# Editing a nanobody against a Bacteroidales acyltransferase

The target is an acyltransferase from Bacteroidales, possibly one domain of a larger protein. The site spans strands and loops, mixing hydrophobic side chains with charges of both signs.

Target sequence: MKLYQYIKPFFTSYLLNYFISYIPFWGVRKFFYKIVGIHLDTRSILDMGCYFIAPHKLTIGKYTHINRKCMLDARGYIKIGNNVSISHQVTLCSASHDFQSPTFDYISAPIIIEDNVWIGLNATILQGVTIREGCIIAAGSIVTKETEPYGVYAGIPAKKISTRNKNIQYNCTKFAYYRNFRKPYFK

Starting nanobody sequence: QVQLVESGGGSVQAGGSLRLSCAASGVTSGIYEMGWFRQAPGKQREFVAAIKVSSGRTYYADSVKGRFTITRDNAKNTMYLQMDSLKPEDTAVYYCNAYIFDPDRLIEKYWGQGTQVTVSS

Predicted structure:
Amino acid sequence: MKLYQYIKPFFTSYLLNYFISYIPFWGVRKFFYKIVGIHLDTRSILDMGCYFIAPHKLTIGKYTHINRKCMLDARGYIKIGNNVSISHQVTLCSASHDFQSPTFDYISAPIIIEDNVWIGLNATILQGVTIREGCIIAAGSIVTKETEPYGVYAGIPAKKISTRNKNIQYNCTKFAYYRNFRKPYFK
Amino acid sequence: QVQLVESGGGSVQAGGSLRLSCAASGVTSGIYEMGWFRQAPGKQREFVAAIKVSSGRTYYADSVKGRFTITRDNAKNTMYLQMDSLKPEDTAVYYCNAYIFDPDRLIEKYWGQGTQVTVSS
């Protein structure tokens, strides 16, 4: 058994998640996030306190804002698109076990969050879910299945309850700059 | 390199049928999902249908449910869209897309060049 198989999880479990993620200066946090392998566009921002599993399988597009204390379990891959707003304490969990397996078989499947999605606080997105462009996920929802573009989803399990105006005129990173001690990208 | 090539477009009378094909080539790591979008002149590109490769689960836009059927030939990396009961509002350029695992970019969305579908009254 190779020593590096123990060092990497230790670094991720302690240094990344309990020290680096709490550094208040975004430039410093961003630097370390790129070193640990997060595929992060420089025009996006993650607030303090996010927790990562398998950060090297996490991709984040441009103008995306991930708020405080989100759980990002990318063991099954997570792809987050452009101009996505992920509110406080959202869980993206791309790995699980097969409840029908008599041997508790490990399963994983990608979570894909397309452009202009808005995920409300404390929502949970499960493995294999694609959240289509422009969707809103209401606070506290648990999303277990695909969504339709520009749908509004709520509940446990989440169901479509409405549709969203397709005219998106905001940039998710606008208000995050000042809280993270960095210059605004937009002018 | 990955390429998606659509075929099967054309002109048809309202109420008619067409079958679109999308062949994927250059895939080294596997396809996660395949789907169809369409874009009418002067309108935004809209979702039509998708299929998850591993589970076979399918998803449809409300505007096409019951009329369109997406299927996949696992042996050939080819996806099909059977379009029945066509209406003039189905007139658009239809684009194949896929989420494909990529060693350098992890999961990436690829687009085909599009195929024209015209439905006349």
């Amino acid at each position: 058994m190779k020593l590096y198989q123990y060092i990497k999880p230790f670094f991720t479990s302690y240094l990344l998640n309990y020290f680096i993620s709490y550094i208040p200066f975004w430039g410093v946090r961003k630097f370390f996030y790129k070193i640990v392998g997060i595929h992060l566009d420089t025009r996006s921002i993650l607030d303090m306190g996010c927790y990562f599993i398998a950060p090297h399988k996490l991709t984040i597009g441009k103008y995306t804002h991930i708020n405080r204390k989100c759980m990002l379990d990318a063991r099954g891959y997570i792809k987050i698109g452009n101009n996505v707003s992920i509110s406080h304490q959202v869980t993206l969990c791309s790995a699980s076990h097969d409840f029908q397996s008599p041997t508790f078989d490990y399963i994983s499947a990608p979570i894909i969050i397309e452009d202009n999605v808005w995920i409300g606080l404390n929502a949970t997105i499960l493995q294999g879910v694609t959240i289509r462009e422009g969707c809103i996920i209401a606070a506290g929802s648990i999303v277990t299945k695909e969504t339709e573009p520009y749908g509004v989803y709520a509940g446990i399990p989440a169901k479509k309850i409405s549709t969203r105006n397709k005219n998106i005129q905001y940039n998710c990173t606008k208000f995050a700059y000042y809280r993270n001690f960095r210059k605004p990208y937009f002018k | 390199q990955v390429q998606l090539v659509e075929s099967g477009g054309g002109s048809v009378q309202a109420g008619g049928s067409l079958r679109l094909s999308c062949a994927a080539s250059g895939v080294t790591s596997g396809i996660y999902e395949m789907g169809w979008f369409r874009q009418a002149p002067g309108k935004q590109r809209e979702f039509v249908a998708a299929i998850k490769v591993s589970s076979g689960r399918t998803y449809y836009a409300d505007s096409v449910k019951g009329r369109f059927t997406i299927t996949r030939d696992n042996a050939k990396n080819t996806m099909y869209l059977q379009m029945d009961s066509l209406k003039p509002e189905d007139t658009a350029v239809y684009y194949c897309n896929a989420y494909i695992f990529d060693p350098d970019r992890l999961i990436e969305k690829y687009w085909g060049q599009g195929t024209q579908v015209t439905v006349s009254s």

All structures and outcomes here come from a structural model, so they are plausible but untested predictions. Numbering runs sequentially along each chain, without an antibody numbering scheme. Each variant edits the incumbent, the best nanobody so far, and is compared with it.

## K52N and L106E

What happens when CDR2 takes K52N and CDR3 takes L106E?

Prediction: Predicted affinity is lower. Lys52 hydrogen-bonds to target Thr130 and forms a salt bridge with Glu146, whereas the shorter, neutral asparagine makes no lasting contact. Leu106 rests against target His39, Lys57 and Tyr77, and glutamate keeps only His39. Either loss could be responsible.

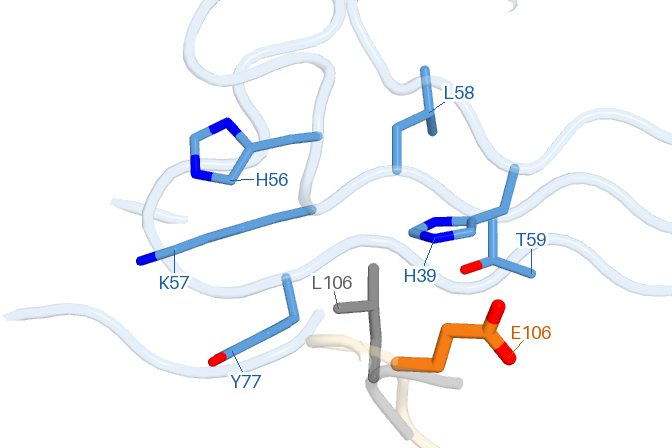
L106E is shown near target His39, Lys57 and Tyr77, with the old side chain gray, the new one orange and target residues blue. Here and below, any dashes link polar atoms that lie close in one sampled model; the text counts only contacts that most of the models share.

## L106P

How does CDR3 respond to L106P?

Prediction: The edit is predicted to impair binding severely. Leucine's contacts with target His39, Lys57 and Tyr77 give way to a complex that cannot be modelled reliably. Proline restricts the backbone and may distort the loop.

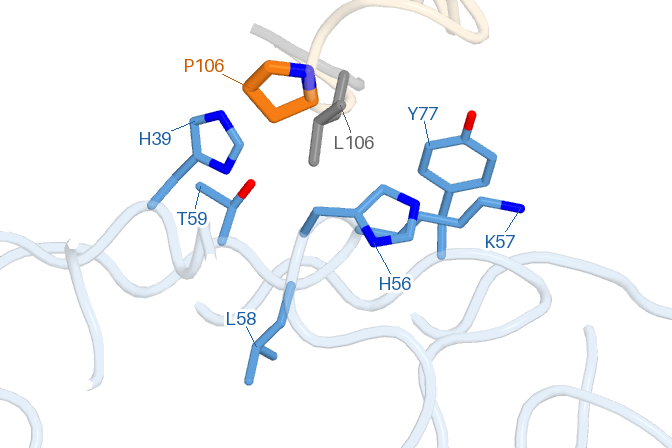
L106P is shown near target His39, Lys57 and Tyr77.

## A50K

What does adding a charge to CDR2 through A50K do?

Prediction: Predicted affinity is about the same. Ala50 only grazes target Arg132. Lysine forms a salt bridge with target Glu146 but sits near the like-charged Arg132. Binder Lys52 also loses its hydrogen bond to target Thr130, and binder Phe47 leaves target Pro149, so gains and losses may cancel.

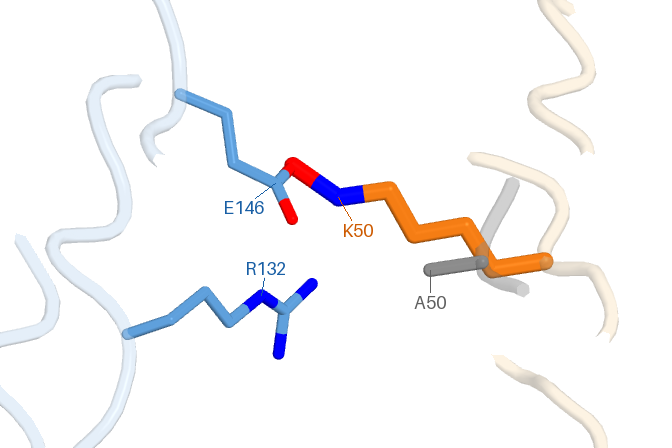
A50K is shown with target Arg132 and Glu146.

## Y32L

How does Y32L in CDR1 fare?

Prediction: Binding is predicted to stay essentially level. Tyr32 lies against target Pro110 and Ile112 and hydrogen-bonds to the Gly128 backbone. Leucine keeps only Pro110, which binder Phe101 and Ile107 no longer touch. The contacts do not explain why this costs so little.

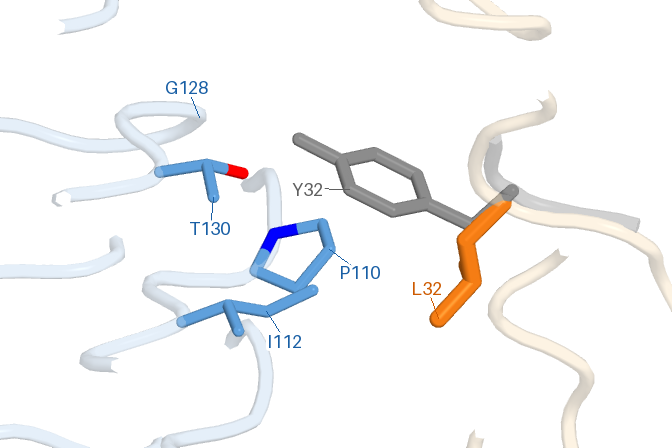
Y32L is shown near target Pro110, Ile112 and Gly128.

## L106R

What follows from L106R in CDR3?

Prediction: The edit is predicted to boost binding, and this variant becomes the incumbent. Arginine keeps leucine's contact with target His39 but loses Lys57 and Tyr77. Framework Arg45 gains a salt bridge with target Glu133, while binder Lys65 loses one with target Glu148. The local contacts offer no clear reason for the gain.

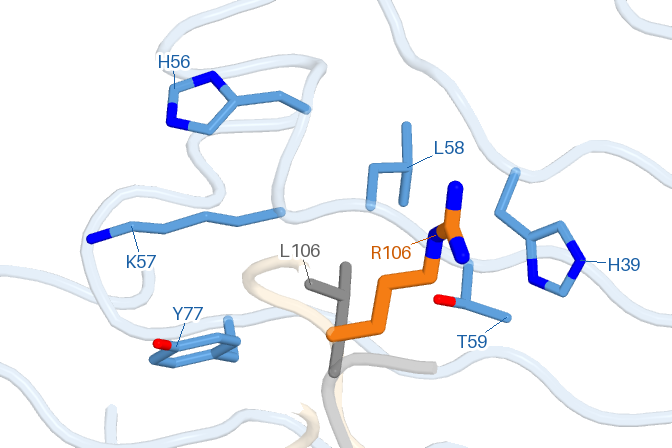
L106R is shown near target His39, Lys57 and Tyr77.

## Y32P and E108N

What is the effect of Y32P in CDR1 with E108N in CDR3?

Prediction: The pair is predicted to diminish binding. Proline keeps tyrosine's contact with target Pro110 but loses Ile112. Glu108 forms a salt bridge with target Lys79, which the neutral asparagine merely brushes. Neither edit can be blamed individually.

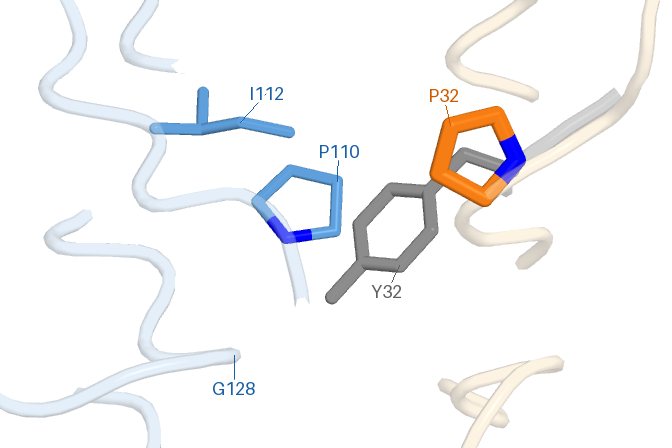
Y32P is shown with target Pro110, Ile112 and Gly128.

## Y32K

How does CDR1 respond to Y32K?

Prediction: Predicted affinity is much lower. Lysine still touches target Pro110 but loses Ile112, and binder Arg45 loses its salt bridge with target Glu133. Leucine also gives up Ile112 with little effect, so the likelier problem is placing a charge against a hydrophobic patch.

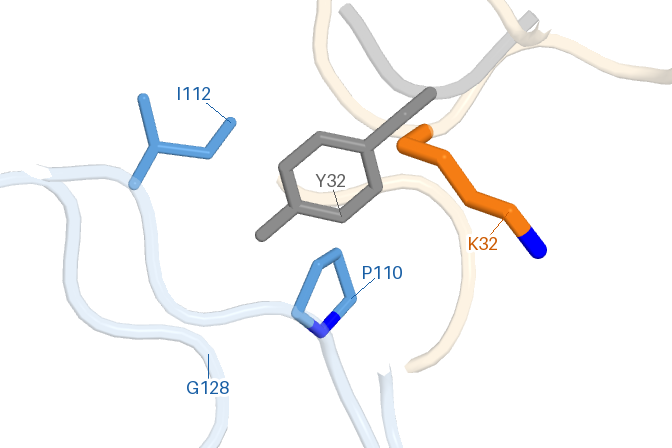
Y32K is shown with target Pro110, Ile112 and Gly128.

## Y59S, I107L and K109R

What comes of combining Y59S in CDR2 with I107L and K109R in CDR3?

Prediction: Together they are predicted to improve binding, and all three pass into the incumbent. Ser59 hydrogen-bonds to target Glu146, where tyrosine simply rested against it. Leu107 retains isoleucine's contacts with target Tyr77, Lys79 and Pro110 and adds Ile112, perhaps fitting this patch better. Arg109 preserves lysine's salt bridge with target Glu114. Their separate contributions are unknown.

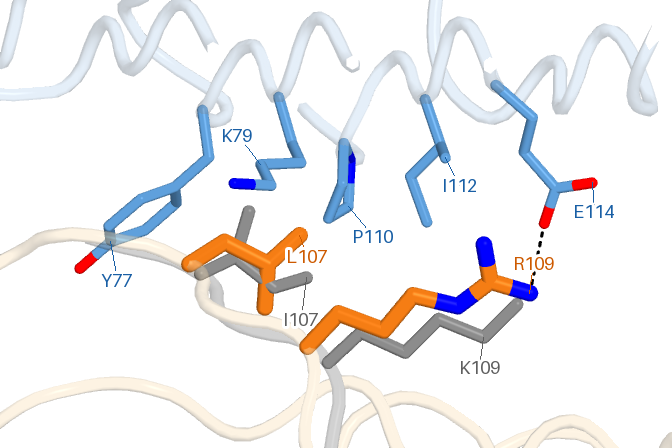
I107L and K109R are shown with target Tyr77, Lys79, Pro110, Ile112 and Glu114.

## Y32F

What does removing a hydroxyl from CDR1 through Y32F do?

Prediction: Predicted affinity is lower. Phenylalanine keeps tyrosine's contacts with target Pro110 and Ile112 and adds Gly128. Nearby pairings shift, as target Glu146 trades its salt bridge with binder Lys52 for one with binder Arg57. The incumbent's Tyr32 makes no steady hydrogen bond to the target, so the contacts leave the decline largely unexplained.

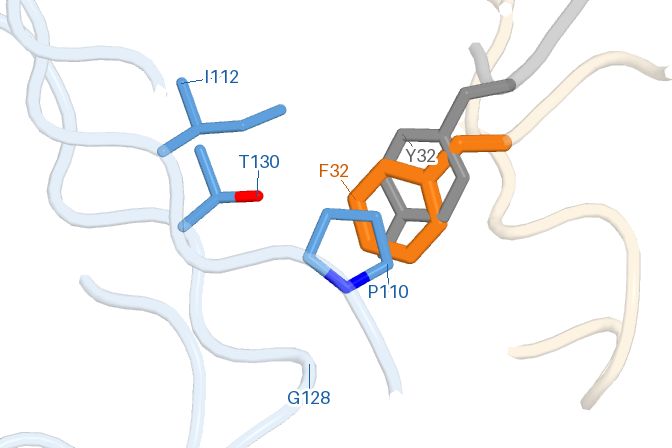
Y32F is shown near target Pro110, Ile112 and Gly128.

## Y32T, Y99H and L107Q

How does Y32T in CDR1 fare alongside Y99H and L107Q in CDR3?

Prediction: The combination is predicted to diminish binding sharply, and its placement is uncertain. In the incumbent, all three binder residues touch target Ile112, and Tyr99 also hydrogen-bonds to target Glu114. Smaller or more polar replacements probably undo this shared hydrophobic packing.

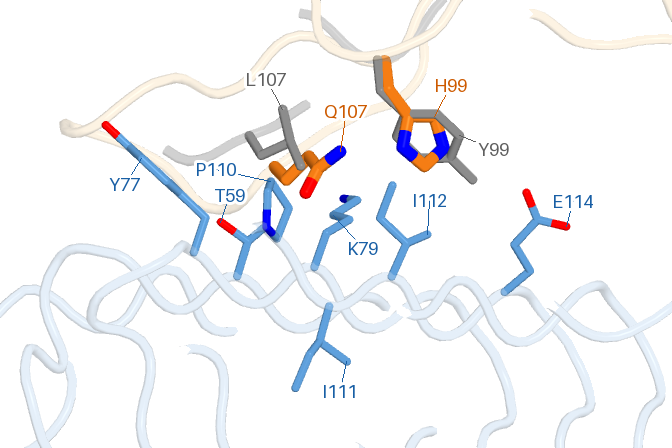
L107Q and Y99H are laid onto the earlier design's pose near target Tyr77, Lys79, Ile112 and Glu114.

## F101V

What happens with F101V in CDR3?

Prediction: Predicted affinity is little changed. Phe101 touches target Tyr77 and Pro110, while the smaller valine reaches only Tyr77. Elsewhere, some packing is lost, but binder Glu33 and Lys52 gain hydrogen bonds to the target. The aromatic ring appears dispensable, although the incumbent retains it.

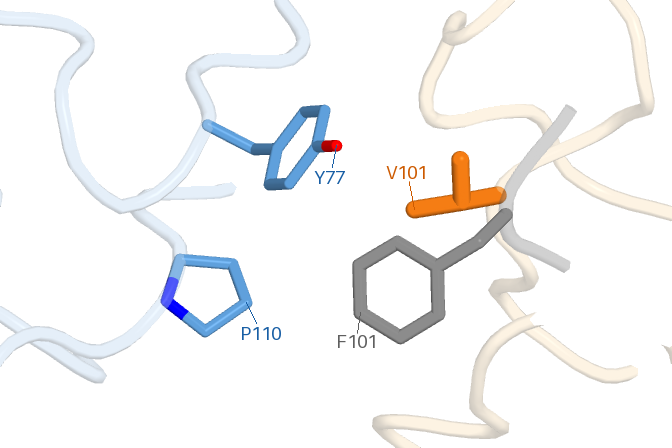
F101V is shown with target Tyr77 and Pro110.

## R105Y and E108G

What results from R105Y and E108G, both in CDR3?

Prediction: Predicted affinity is higher, and the incumbent takes both edits. Arg105 touches target His56, and tyrosine extends to Lys57, where a neutral ring may suit better than another positive charge. Gly108 gives up glutamate's hydrogen bond to target His39 and salt bridge with Lys79, while the backbone of binder Asp104 gains a hydrogen bond to His39. The credit cannot be divided.

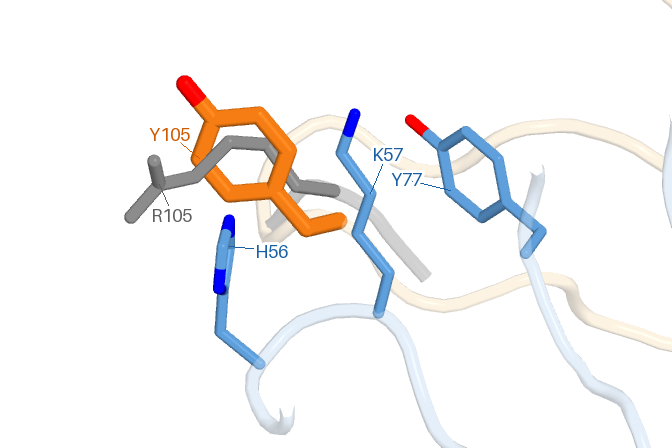
R105Y is shown with target His56, Lys57 and Tyr77.

## Y32E, Y99W and L107Y

How does the nanobody respond to Y32E in CDR1 with Y99W and L107Y in CDR3?

Prediction: These edits are predicted to impair binding greatly, leaving no dependable model of the complex. The three original residues converge on target Ile112. Glutamate brings a charge to that hydrophobic surface and the larger rings may crowd it, but the cause is unresolved.

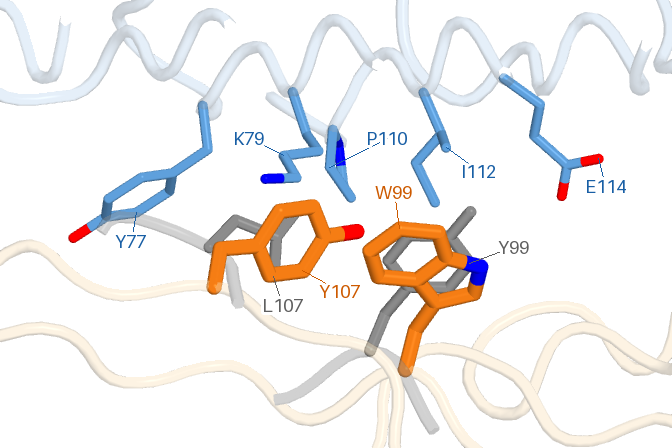
L107Y and Y99W are shown near target Tyr77, Lys79, Ile112 and Glu114.

## R109S

What is the effect of R109S in CDR3?

Prediction: Predicted affinity is far lower, and the model cannot settle on a placement. Arg109 forms a salt bridge with target Glu114, as lysine does in earlier designs. Serine has neither their charge nor their reach, suggesting that this pairing anchors the loop.

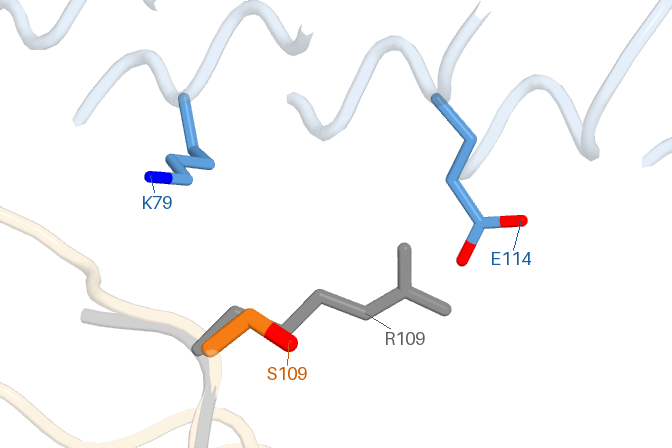
R109S is laid onto the earlier design's pose with target Lys79 and Glu114.

## Y99N

How does Y99N in CDR3 fare?

Prediction: A steep fall in affinity is predicted, with no trustworthy bound arrangement. Tyr99 lies against target Lys79 and Ile112 and hydrogen-bonds to Glu114. Asparagine can form hydrogen bonds but is probably too short and polar to fill both roles.

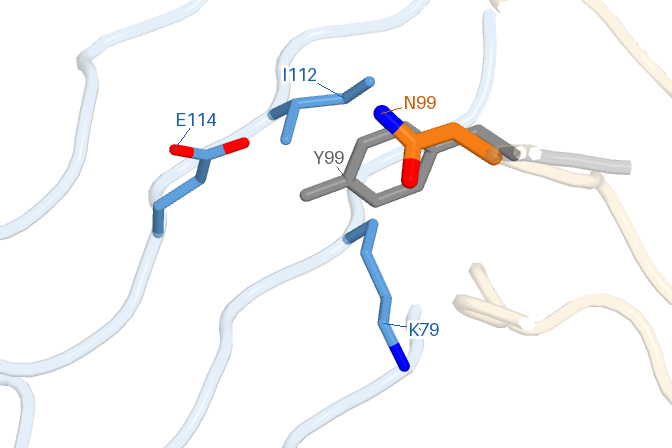
Y99N is laid onto the earlier design's pose with target Lys79, Ile112 and Glu114.

## The final design

The best design overall carries Y59S, R105Y, L106R, I107L, E108G and K109R. Its predicted affinity is far higher than the starting nanobody's, and its interface is modelled with confidence.

Final sequence: QVQLVESGGGSVQAGGSLRLSCAASGVTSGIYEMGWFRQAPGKQREFVAAIKVSSGRTSYADSVKGRFTITRDNAKNTMYLQMDSLKPEDTAVYYCNAYIFDPDYRLGRYWGQGTQVTVSS

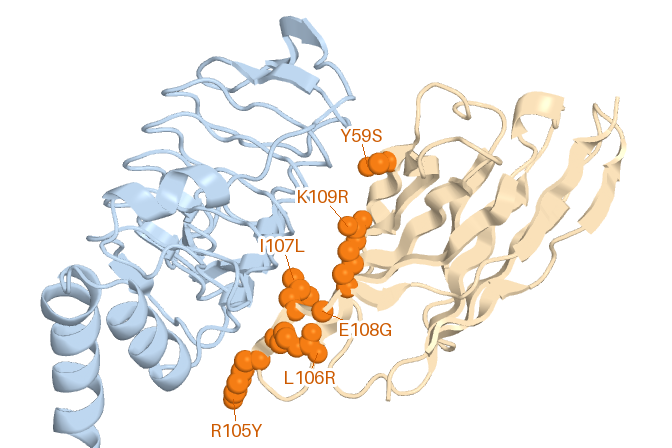
The final complex shows the target in pale blue, the binder in pale orange and side chains that differ from the start as orange spheres.

## What this target wants

The predictions favor hydrophobic coverage of target Tyr77, Pro110 and Ile112 by binder Tyr32, Leu107 and Tyr99, with Tyr99 also hydrogen-bonding to target Glu114. They favor a long, positive side chain at binder position 109 to pair with that same glutamate. Leucine at 32 and valine at 101 appear tolerable.

Around this core, the favored design places Arg106 against target His39 and Thr59, Tyr105 against target His56 and Lys57, and Lys52 and Ser59 beside target Glu146. Support for the residues at 52, 59, 105 and 107 comes only from combined edits. An acidic residue at binder position 108 seems unnecessary.

The predictions argue against lysine or phenylalanine at binder position 32, proline at 106, short polar replacements at 99 or 109, and remodelling positions 32, 99 and 107 all at once.